Q: The target is an AraC effector-binding domain-containing protein from Bacillota.

Target sequence: MEYRIENLDFEMRIVGKGKSVKTSRPFKIIPLLWGSAKKDGFRQELIDMSWENPKCTLESLLGVCGKEAAITDEDFTYFMGVRYDGEAPSGMETLVIPQSTWAVFPNIPDAWKRLYSEWVPTSGYELANLPCIECYYGPKHKPRHELWVPVIPK

Starting binder: DDDDDFIDDLEFARITIYRIAIKLAIKELKKMGINPYSFKGMDSDEDNNVRITVKHKGTSIVLTFKYD

Predicted structure:
Amino acid sequence: MEYRIENLDFEMRIVGKGKSVKTSRPFKIIPLLWGSAKKDGFRQELIDMSWENPKCTLESLLGVCGKEAAITDEDFTYFMGVRYDGEAPSGMETLVIPQSTWAVFPNIPDAWKRLYSEWVPTSGYELANLPCIECYYGPKHKPRHELWVPVIPK
Amino acid sequence: DDDDDFIDDLEFARITIYRIAIKLAIKELKKMGINPYSFKGMDSDEDNNVRITVKHKGTSIVLTFKYD
Repeated sequence: MEYRIENLDFEMRIVGKGKSVKTSRPFKIIPLLWGSAKKDGFRQELIDMSWENPKCTLESLLGVCGKEAAITDEDFTYFMGVRYDGEAPSGMETLVIPQSTWAVFPNIPDAWKRLYSEWVPTSGYELANLPCIECYYGPKHKPRHELWVPVIPK
Repeated sequence: DDDDDFIDDLEFARITIYRIAIKLAIKELKKMGINPYSFKGMDSDEDNNVRITVKHKGTSIVLTFKYD
């Protein structure tokens, strides 16, 4: 299983909007959130903000479901954002990620399918109590998306 | 048009259901007294049902999660 380790030596800020999603209805809700973001200018605003931080980690659109404990049987907050070190524009929020270590996997569906069954048992890492980050890139990027998983060395 | 070069809107949900299924499976396995991190496999079908396979006491247990 291919992966890399990324260390965030300082806190990281993710700026965007969190929306409530019923845990049983992600197909009814999440596509509408991103579709609305395309239509109302929110996605373009995020993309524009991301270019203010050239050559930084997480230079893409981000989807964040929160910590494992924050996903309940009923709902969770789905956060759509970008890494941004400036002040959040009006109507947006900031998620603060502390100094942390990440295992980064180049294919999100594949990573989820193999993370617990293959990687965690053999990696020498434990999963940290921070949100996983779904990182989505444009068409010229390789990979097209990647999963950032917070980890602690054993 | 050309600015839709990210993944399809529906695919965001197809990806996220795995994270949701993992959380629900861990909770259910803890209630059953099974090691919640002993997954042996995970897959999905065309109807986006997510199946998580766990080995417990020499048998395979399959947890299935369906989403709307």

A: All structures here are modelled, so every effect on binding is a prediction rather than a measurement.

Q: In the first trial, does p.Phe6Leu/p.Arg19Lys/p.Ile22Val/p.Phe39Leu in the binder favour or disfavour binding?

A: It strongly disfavours predicted binding, leaving no reliable pose. In the starting design, the binder's loop residue Phe6 rests against target Ile47, Leu61, Tyr136 and Tyr137. Its Arg19 and Ile22, on the helix, meet target Trp112, and its Phe39 meets target Tyr116. Each replacement is smaller, so the combination may underfill the interface.

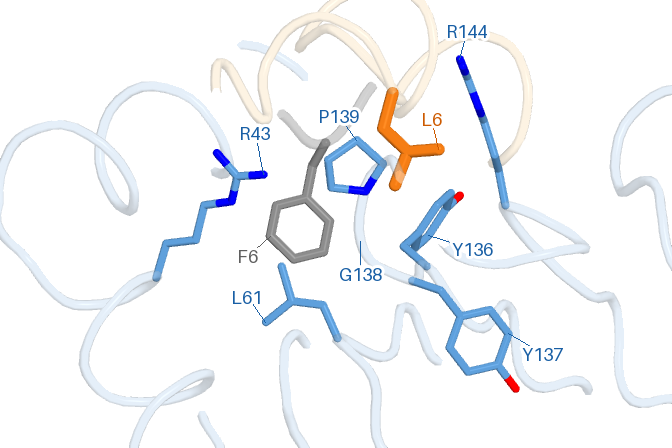
Binder p.Phe6Leu near target Leu61, Tyr136 and Tyr137, with the old side chain gray, the new one orange and target residues blue. Throughout, dashed lines are the polar contacts of just the one model drawn; a bond that most other predictions lack is treated as absent in the text.

Q: Does p.Ile7Asn/p.Leu10Asn/p.Thr16Asn/p.Tyr18Gln retain less affinity than the running best?

A: Yes, far less is predicted, and its placement is uncertain. Binder Ile7, Leu10 and Tyr18 cover target Tyr136, Phe27 and Trp112 respectively, while binder Thr16 hydrogen-bonds to target Glu134. Polar amides probably suit those ring surfaces poorly, though no single mutation can be blamed.

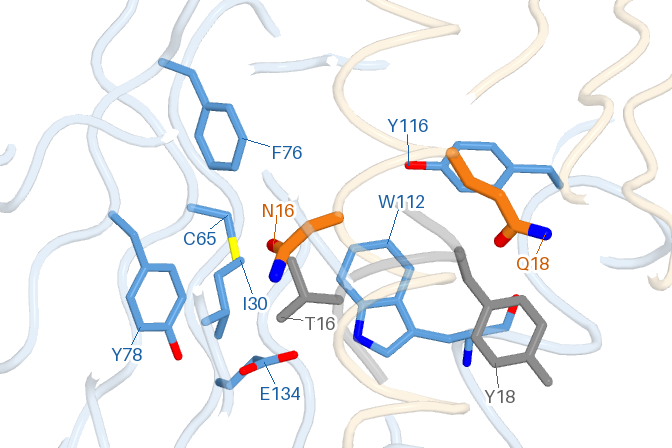
Binder p.Thr16Asn/p.Tyr18Gln with target Ile30, Trp112 and Glu134.

Q: Is p.Phe6Tyr better, worse or a tie?

A: A predicted tie, so the starting design stays. Tyrosine keeps the ring's contacts and also reaches target Gly138. Elsewhere, hydrogen bonds from binder Thr16 to target Glu134 and from binder Lys23 to the target's Ile71 backbone disappear. The site seems to tolerate a hydroxyl without rewarding it.

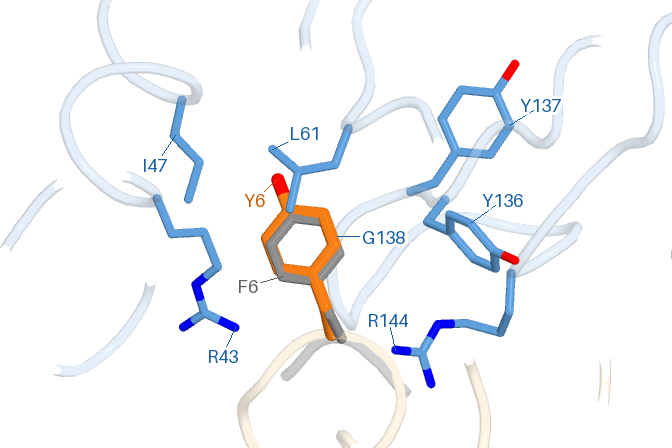
Binder p.Phe6Tyr with target Ile47, Leu61, Tyr136 and Tyr137.

Q: How does p.Arg14Leu/p.Ile15Leu/p.Tyr67Phe/p.Asp68Asn affect binding?

A: It disfavours predicted binding. Binder Leu14 and Phe67 still touch target Phe27, and binder Leu15 adds target His145 to its neighbours. The binder's terminal Asn68 keeps its backbone hydrogen bonds but no longer lies against target Arg25 and Lys28, perhaps because its side chain loses the negative charge. The salt bridge from binder Asp9 to target Lys38 also goes.

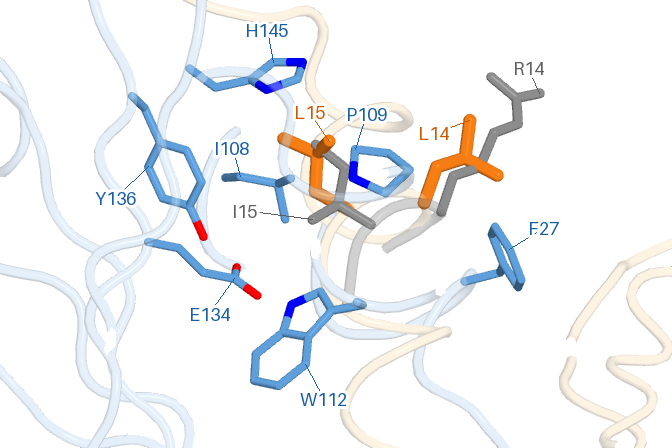
Binder p.Ile15Leu/p.Arg14Leu with target Phe27, Ile108, Tyr136 and His145.

Q: Does p.Ala13Phe hold less affinity than the running best?

A: Yes, much less is expected, and no dependable complex emerges. Binder Ala13 sits on the helix against target Phe27, Ile30 and Pro31. A methyl group fits there, and a phenyl ring probably cannot without pushing the helix away.

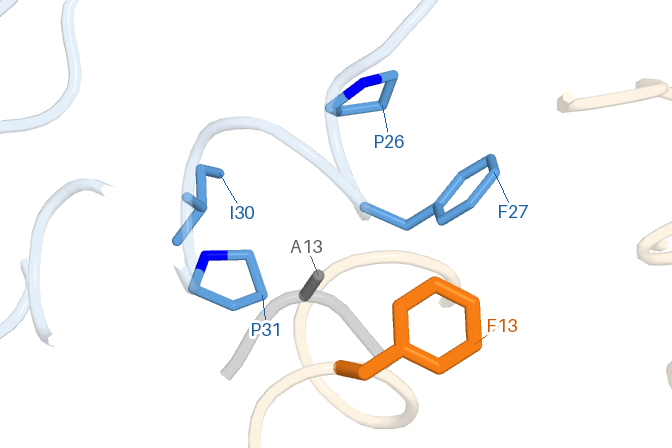
Binder p.Ala13Phe with target Phe27, Ile30 and Pro31.

Q: Better, worse or a tie for p.Arg14Leu alone?

A: Far worse in the prediction, with no trustworthy pose. Binder Arg14 lies against target Phe27, and its long, charged side chain may suit that ring's edge of the interface. Yet leucine keeps this contact in the fourth trial, with a milder loss overall. Its cost apparently depends on context, in a way the contacts don't explain.

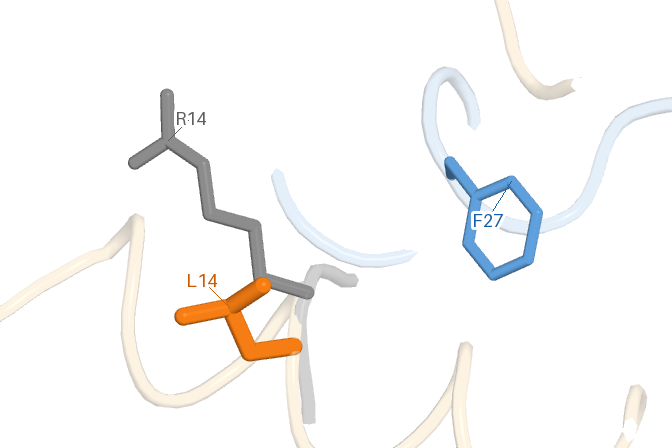
Binder p.Arg14Leu beside target Phe27.

Q: Does p.Asp5Ser/p.Arg14Glu/p.Ile20Leu/p.Ile22Ala favour binding?

A: It heavily disfavours predicted binding, and the binder finds no clear position. Binder Asp5 normally touches target Pro139, binder Ile20 meets target Pro26 and Phe76, and binder Ile22 meets target Trp112 and Tyr116. Alanine would strip nonpolar surface from that last site, while replacing binder Arg14 again could also contribute.

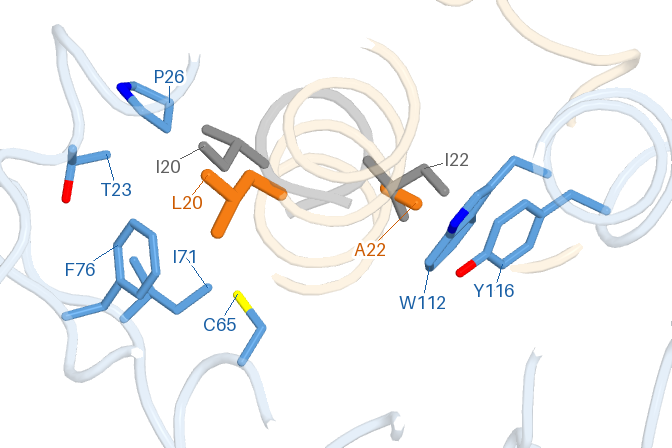
Binder p.Ile20Leu/p.Ile22Ala with target Pro26, Phe76, Trp112 and Tyr116.

Q: Is less affinity retained with p.Ala13Ser/p.Ile15Phe/p.Leu24Arg/p.Asn48Asp?

A: Yes, far less is predicted, without a credible pose. Serine brings a hydroxyl into binder Ala13's nonpolar niche, and phenylalanine may crowd the space binder Ile15 fills beside target Ile108, Pro109 and Tyr136. The other mutations add charge where binder Asn48 meets target Phe27 and binder Leu24 only grazes the target.

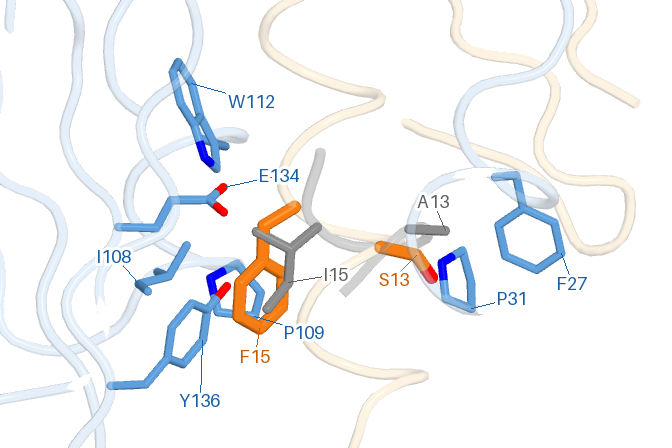
Binder p.Ile15Phe/p.Ala13Ser with target Phe27, Pro31, Ile108 and Tyr136.

Q: Would you tag p.Arg19Pro/p.Lys23Asn/p.Phe39Leu/p.Asp68Phe better, worse or a tie?

A: Worse by a wide predicted margin, with the docking unresolved. Proline at binder position 19 is likely to distort the helix. Asparagine may be too short to copy binder Lys23's hydrogen bonds to the backbone of target Glu68 and Ile71. The binder also loses a ring beside target Tyr116 and an acid beside target Arg25 and Lys28.

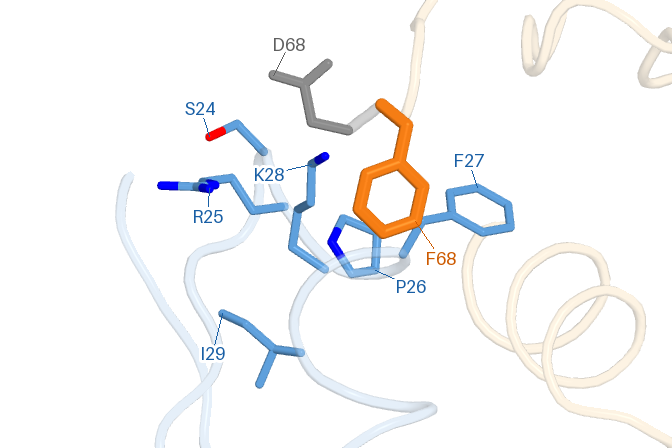
Binder p.Asp68Phe, laid onto the earlier design's pose, with target Arg25, Phe27 and Lys28.

Q: What does p.Ile7Met/p.Ile15Pro/p.Tyr18Phe/p.Arg19Glu do to binding?

A: It sharply disfavours predicted binding and gives no convincing arrangement. Proline, which lacks a backbone amide hydrogen, is a plausible cause midway along the binding helix. However, the binder's contacts with target Tyr136 through Ile7, and with target Trp112 through Tyr18 and Arg19, are altered at the same time.

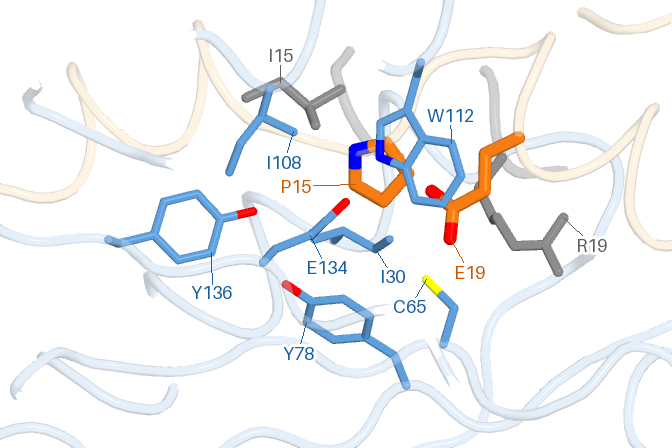
Binder p.Ile15Pro/p.Arg19Glu with target Ile108, Trp112, Glu134 and Tyr136.

Q: Does p.Phe6Leu/p.Phe12Met/p.Leu24Ile/p.Lys27Glu retain less affinity than the running best?

A: Yes, much less is expected, and the pose is undetermined. Binder Phe6 and Phe12 both touch target Tyr136, with the latter also meeting target Trp34, and both rings are removed. Binder Lys27's salt bridge to target Asp73 would become a pairing of like charges. Either kind of change could matter.

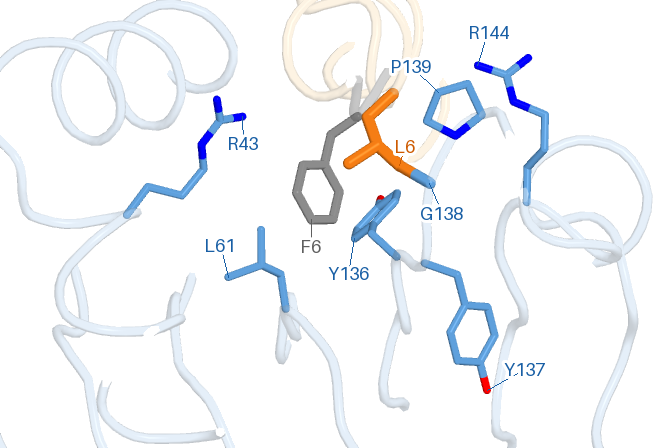
Binder p.Phe6Leu with target Leu61, Tyr136 and Tyr137.

Q: And p.Ile15Asn: better, worse or a tie?

A: Better, as predicted, and it becomes the running best. Binder Ile15 offers only nonpolar contact with target Ile108, Pro109 and Tyr136. Asparagine stays against Ile108, hydrogen-bonds to Tyr136 and gains a backbone hydrogen bond with target Trp112. A small polar group seems to satisfy partners that isoleucine cannot, outweighing lost contacts between binder Arg19 and target Ile71 and between binder Lys23 and target Glu68.

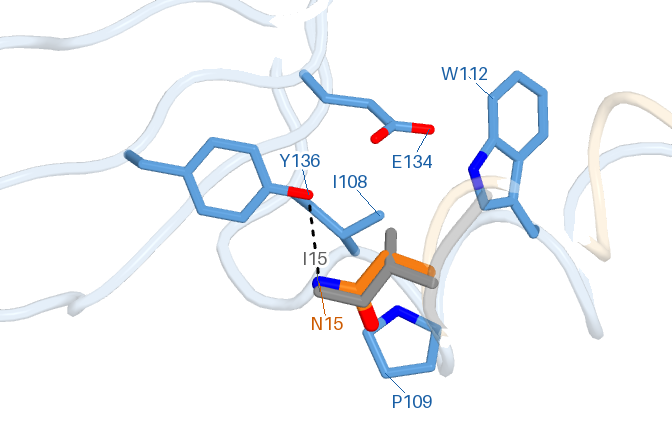
Binder p.Ile15Asn with target Ile108, Pro109, Trp112 and Tyr136.

Q: With Asn15 carried forward in the binder, does p.Asp9Ser/p.Ala13Gln/p.Arg19Lys/p.Ile20Val favour binding?

A: It strongly disfavours predicted binding, and no pose is well supported. Glutamine may overfill binder Ala13's niche, as phenylalanine seems to. The other mutations shrink side chains that meet the target: binder Asp9 at target Trp34, binder Arg19 at target Trp112 and binder Ile20 at target Phe76.

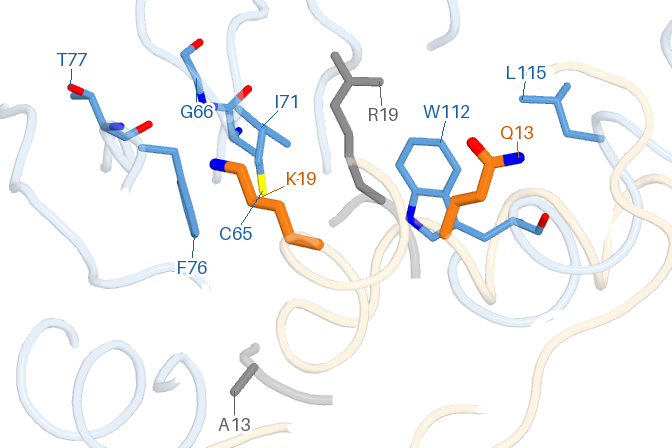
Binder p.Ala13Gln/p.Arg19Lys, laid onto the earlier design's pose, with target Cys65, Ile71 and Trp112.

Q: Does p.Asp5Phe keep less affinity than the running best?

A: No, about the same is predicted, so it is not carried forward. In the running best, binder Asp5 forms a salt bridge with target Arg43 and a backbone hydrogen bond with target Arg144. Phenylalanine instead leans on target Ile47 and Pro139, and binder Lys23 regains target Glu68. The exchange appears roughly even.

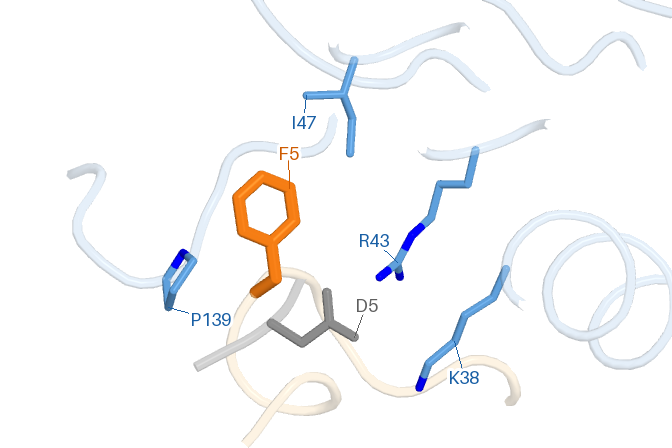
Binder p.Asp5Phe with target Arg43, Ile47 and Pro139.

Q: Is p.Phe6Tyr better, worse or a tie in this background?

A: Again a predicted tie, and the binder keeps Phe6. Tyrosine loses contact with target Glu59 but holds target Ile47, Leu61, Tyr136, Tyr137 and Gly138. That suggests the shared aromatic ring does the work.

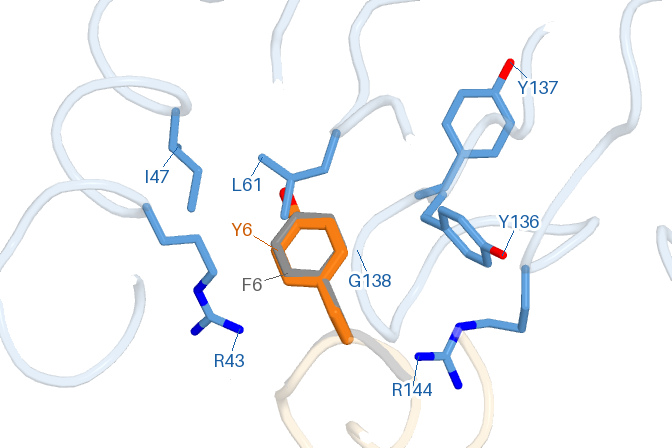
Binder p.Phe6Tyr with target Ile47, Leu61, Tyr136 and Gly138.

Q: Does p.Tyr18Trp/p.Tyr37Leu/p.Asn48Phe/p.Asp68Ala favour or disfavour binding?

A: It greatly disfavours predicted binding. Binder Trp18 keeps target Lys113 but loses Pro109 and Trp112, so the larger ring seems to fit poorly. Binder Leu37 trades target Tyr116 for Val120, while binder Phe48 still meets target Phe27. Binder Ala68 makes no lasting contact, giving up backbone hydrogen bonds to target Ser24, Phe27 and Lys28. These losses probably add up.

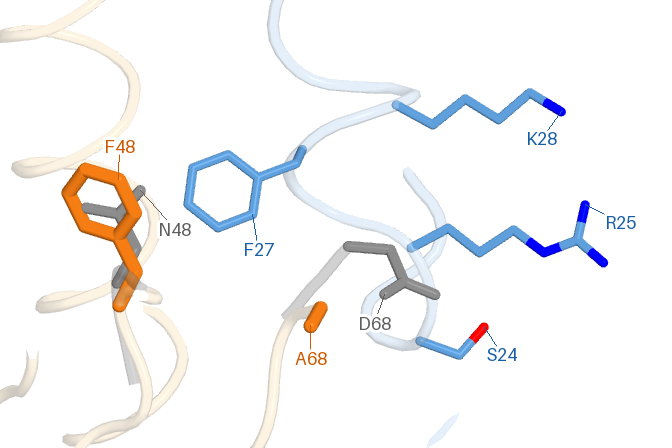
Binder p.Asp68Ala/p.Asn48Phe with target Ser24, Arg25, Phe27 and Lys28.

Q: Does p.Phe12Leu/p.Asn15Tyr/p.Gly41Tyr/p.Tyr67Ser retain less affinity?

A: Yes, far less is predicted, with no settled binding mode. Tyrosine may be too bulky for binder Asn15's site, and for binder Gly41, which skims target Ser117. Meanwhile, the binder gives up rings that cover target Trp34 and Tyr136 from position 12, and target Pro26 and Phe27 from position 67.

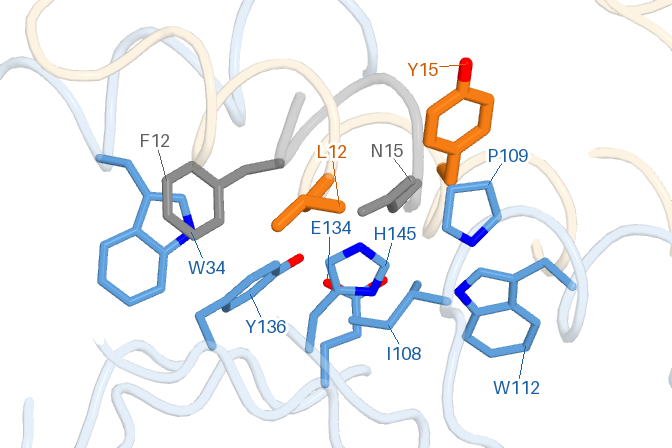
Binder p.Phe12Leu/p.Asn15Tyr with target Trp34, Ile108 and Tyr136.

Q: How would you tag p.Phe12Tyr/p.Arg19Glu/p.Phe39Ile/p.Met42Leu: better, worse or a tie?

A: Better in the prediction, making it the new running best. Binder Tyr12 keeps target Trp34 and Tyr136, binder Ile39 keeps target Tyr116, and binder Leu42 adds target Trp112 to its contact with Lys113. Binder Glu19 still meets target Cys65 and Trp112, although it sits near the like-charged target Glu134.

Binder Lys23 gains a hydrogen bond to the target's Gly66 backbone, while binder Lys27 loses its salt bridge to target Asp73 and binder Asn15 its backbone bond with target Trp112. Fuller nonpolar contact may help, but no mutation can be credited alone. Glutamate is evidently tolerated here, which points to its companions as the likelier problem in the tenth trial.

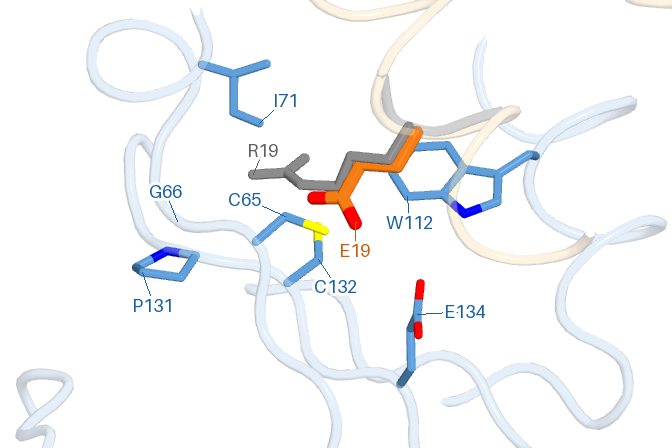
Binder p.Arg19Glu with target Cys65, Trp112 and Glu134.

Q: Which design is best overall?

A: That last variant, which carries p.Phe12Tyr/p.Ile15Asn/p.Arg19Glu/p.Phe39Ile/p.Met42Leu. It is predicted to bind better than the starting design, with a confidently modelled interface.

Final binder: DDDDDFIDDLEYARNTIYEIAIKLAIKELKKMGINPYSIKGLDSDEDNNVRITVKHKGTSIVLTFKYD

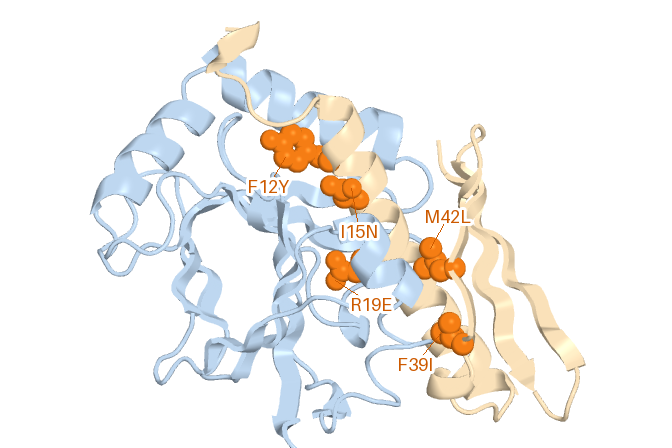
The whole final complex, with the target pale blue, the binder pale orange and side chains that differ from the start as orange spheres.

Q: What does this target want from a binder?

A: The predictions favour an unbroken helix with closely fitted side chains. On the binder, that means a tiny Ala13 against target Phe27, Ile30 and Pro31, Arg14 beside target Phe27, and a small polar Asn15 hydrogen-bonding to target Tyr136. Aromatic rings at binder positions 6 and 12 flank that same tyrosine, and either phenylalanine or tyrosine is accommodated.

The best model also covers target Trp112 and Tyr116 with binder Tyr18, Ile22, Tyr37, Ile39 and Leu42. It pairs binder Thr16 with target Glu134 and anchors binder Asp68 by its backbone near target Phe27. Support for these comes from contacts and combined mutations, so it is less direct. Binder positions 5 and 19 appear more permissive.

The predictions argue against bulk at binder position 13 and against replacing Arg14 with leucine alone. More tentatively, they disfavour large rings at binder position 15, proline within the helix, and shrinking several nonpolar contacts or making them polar at once.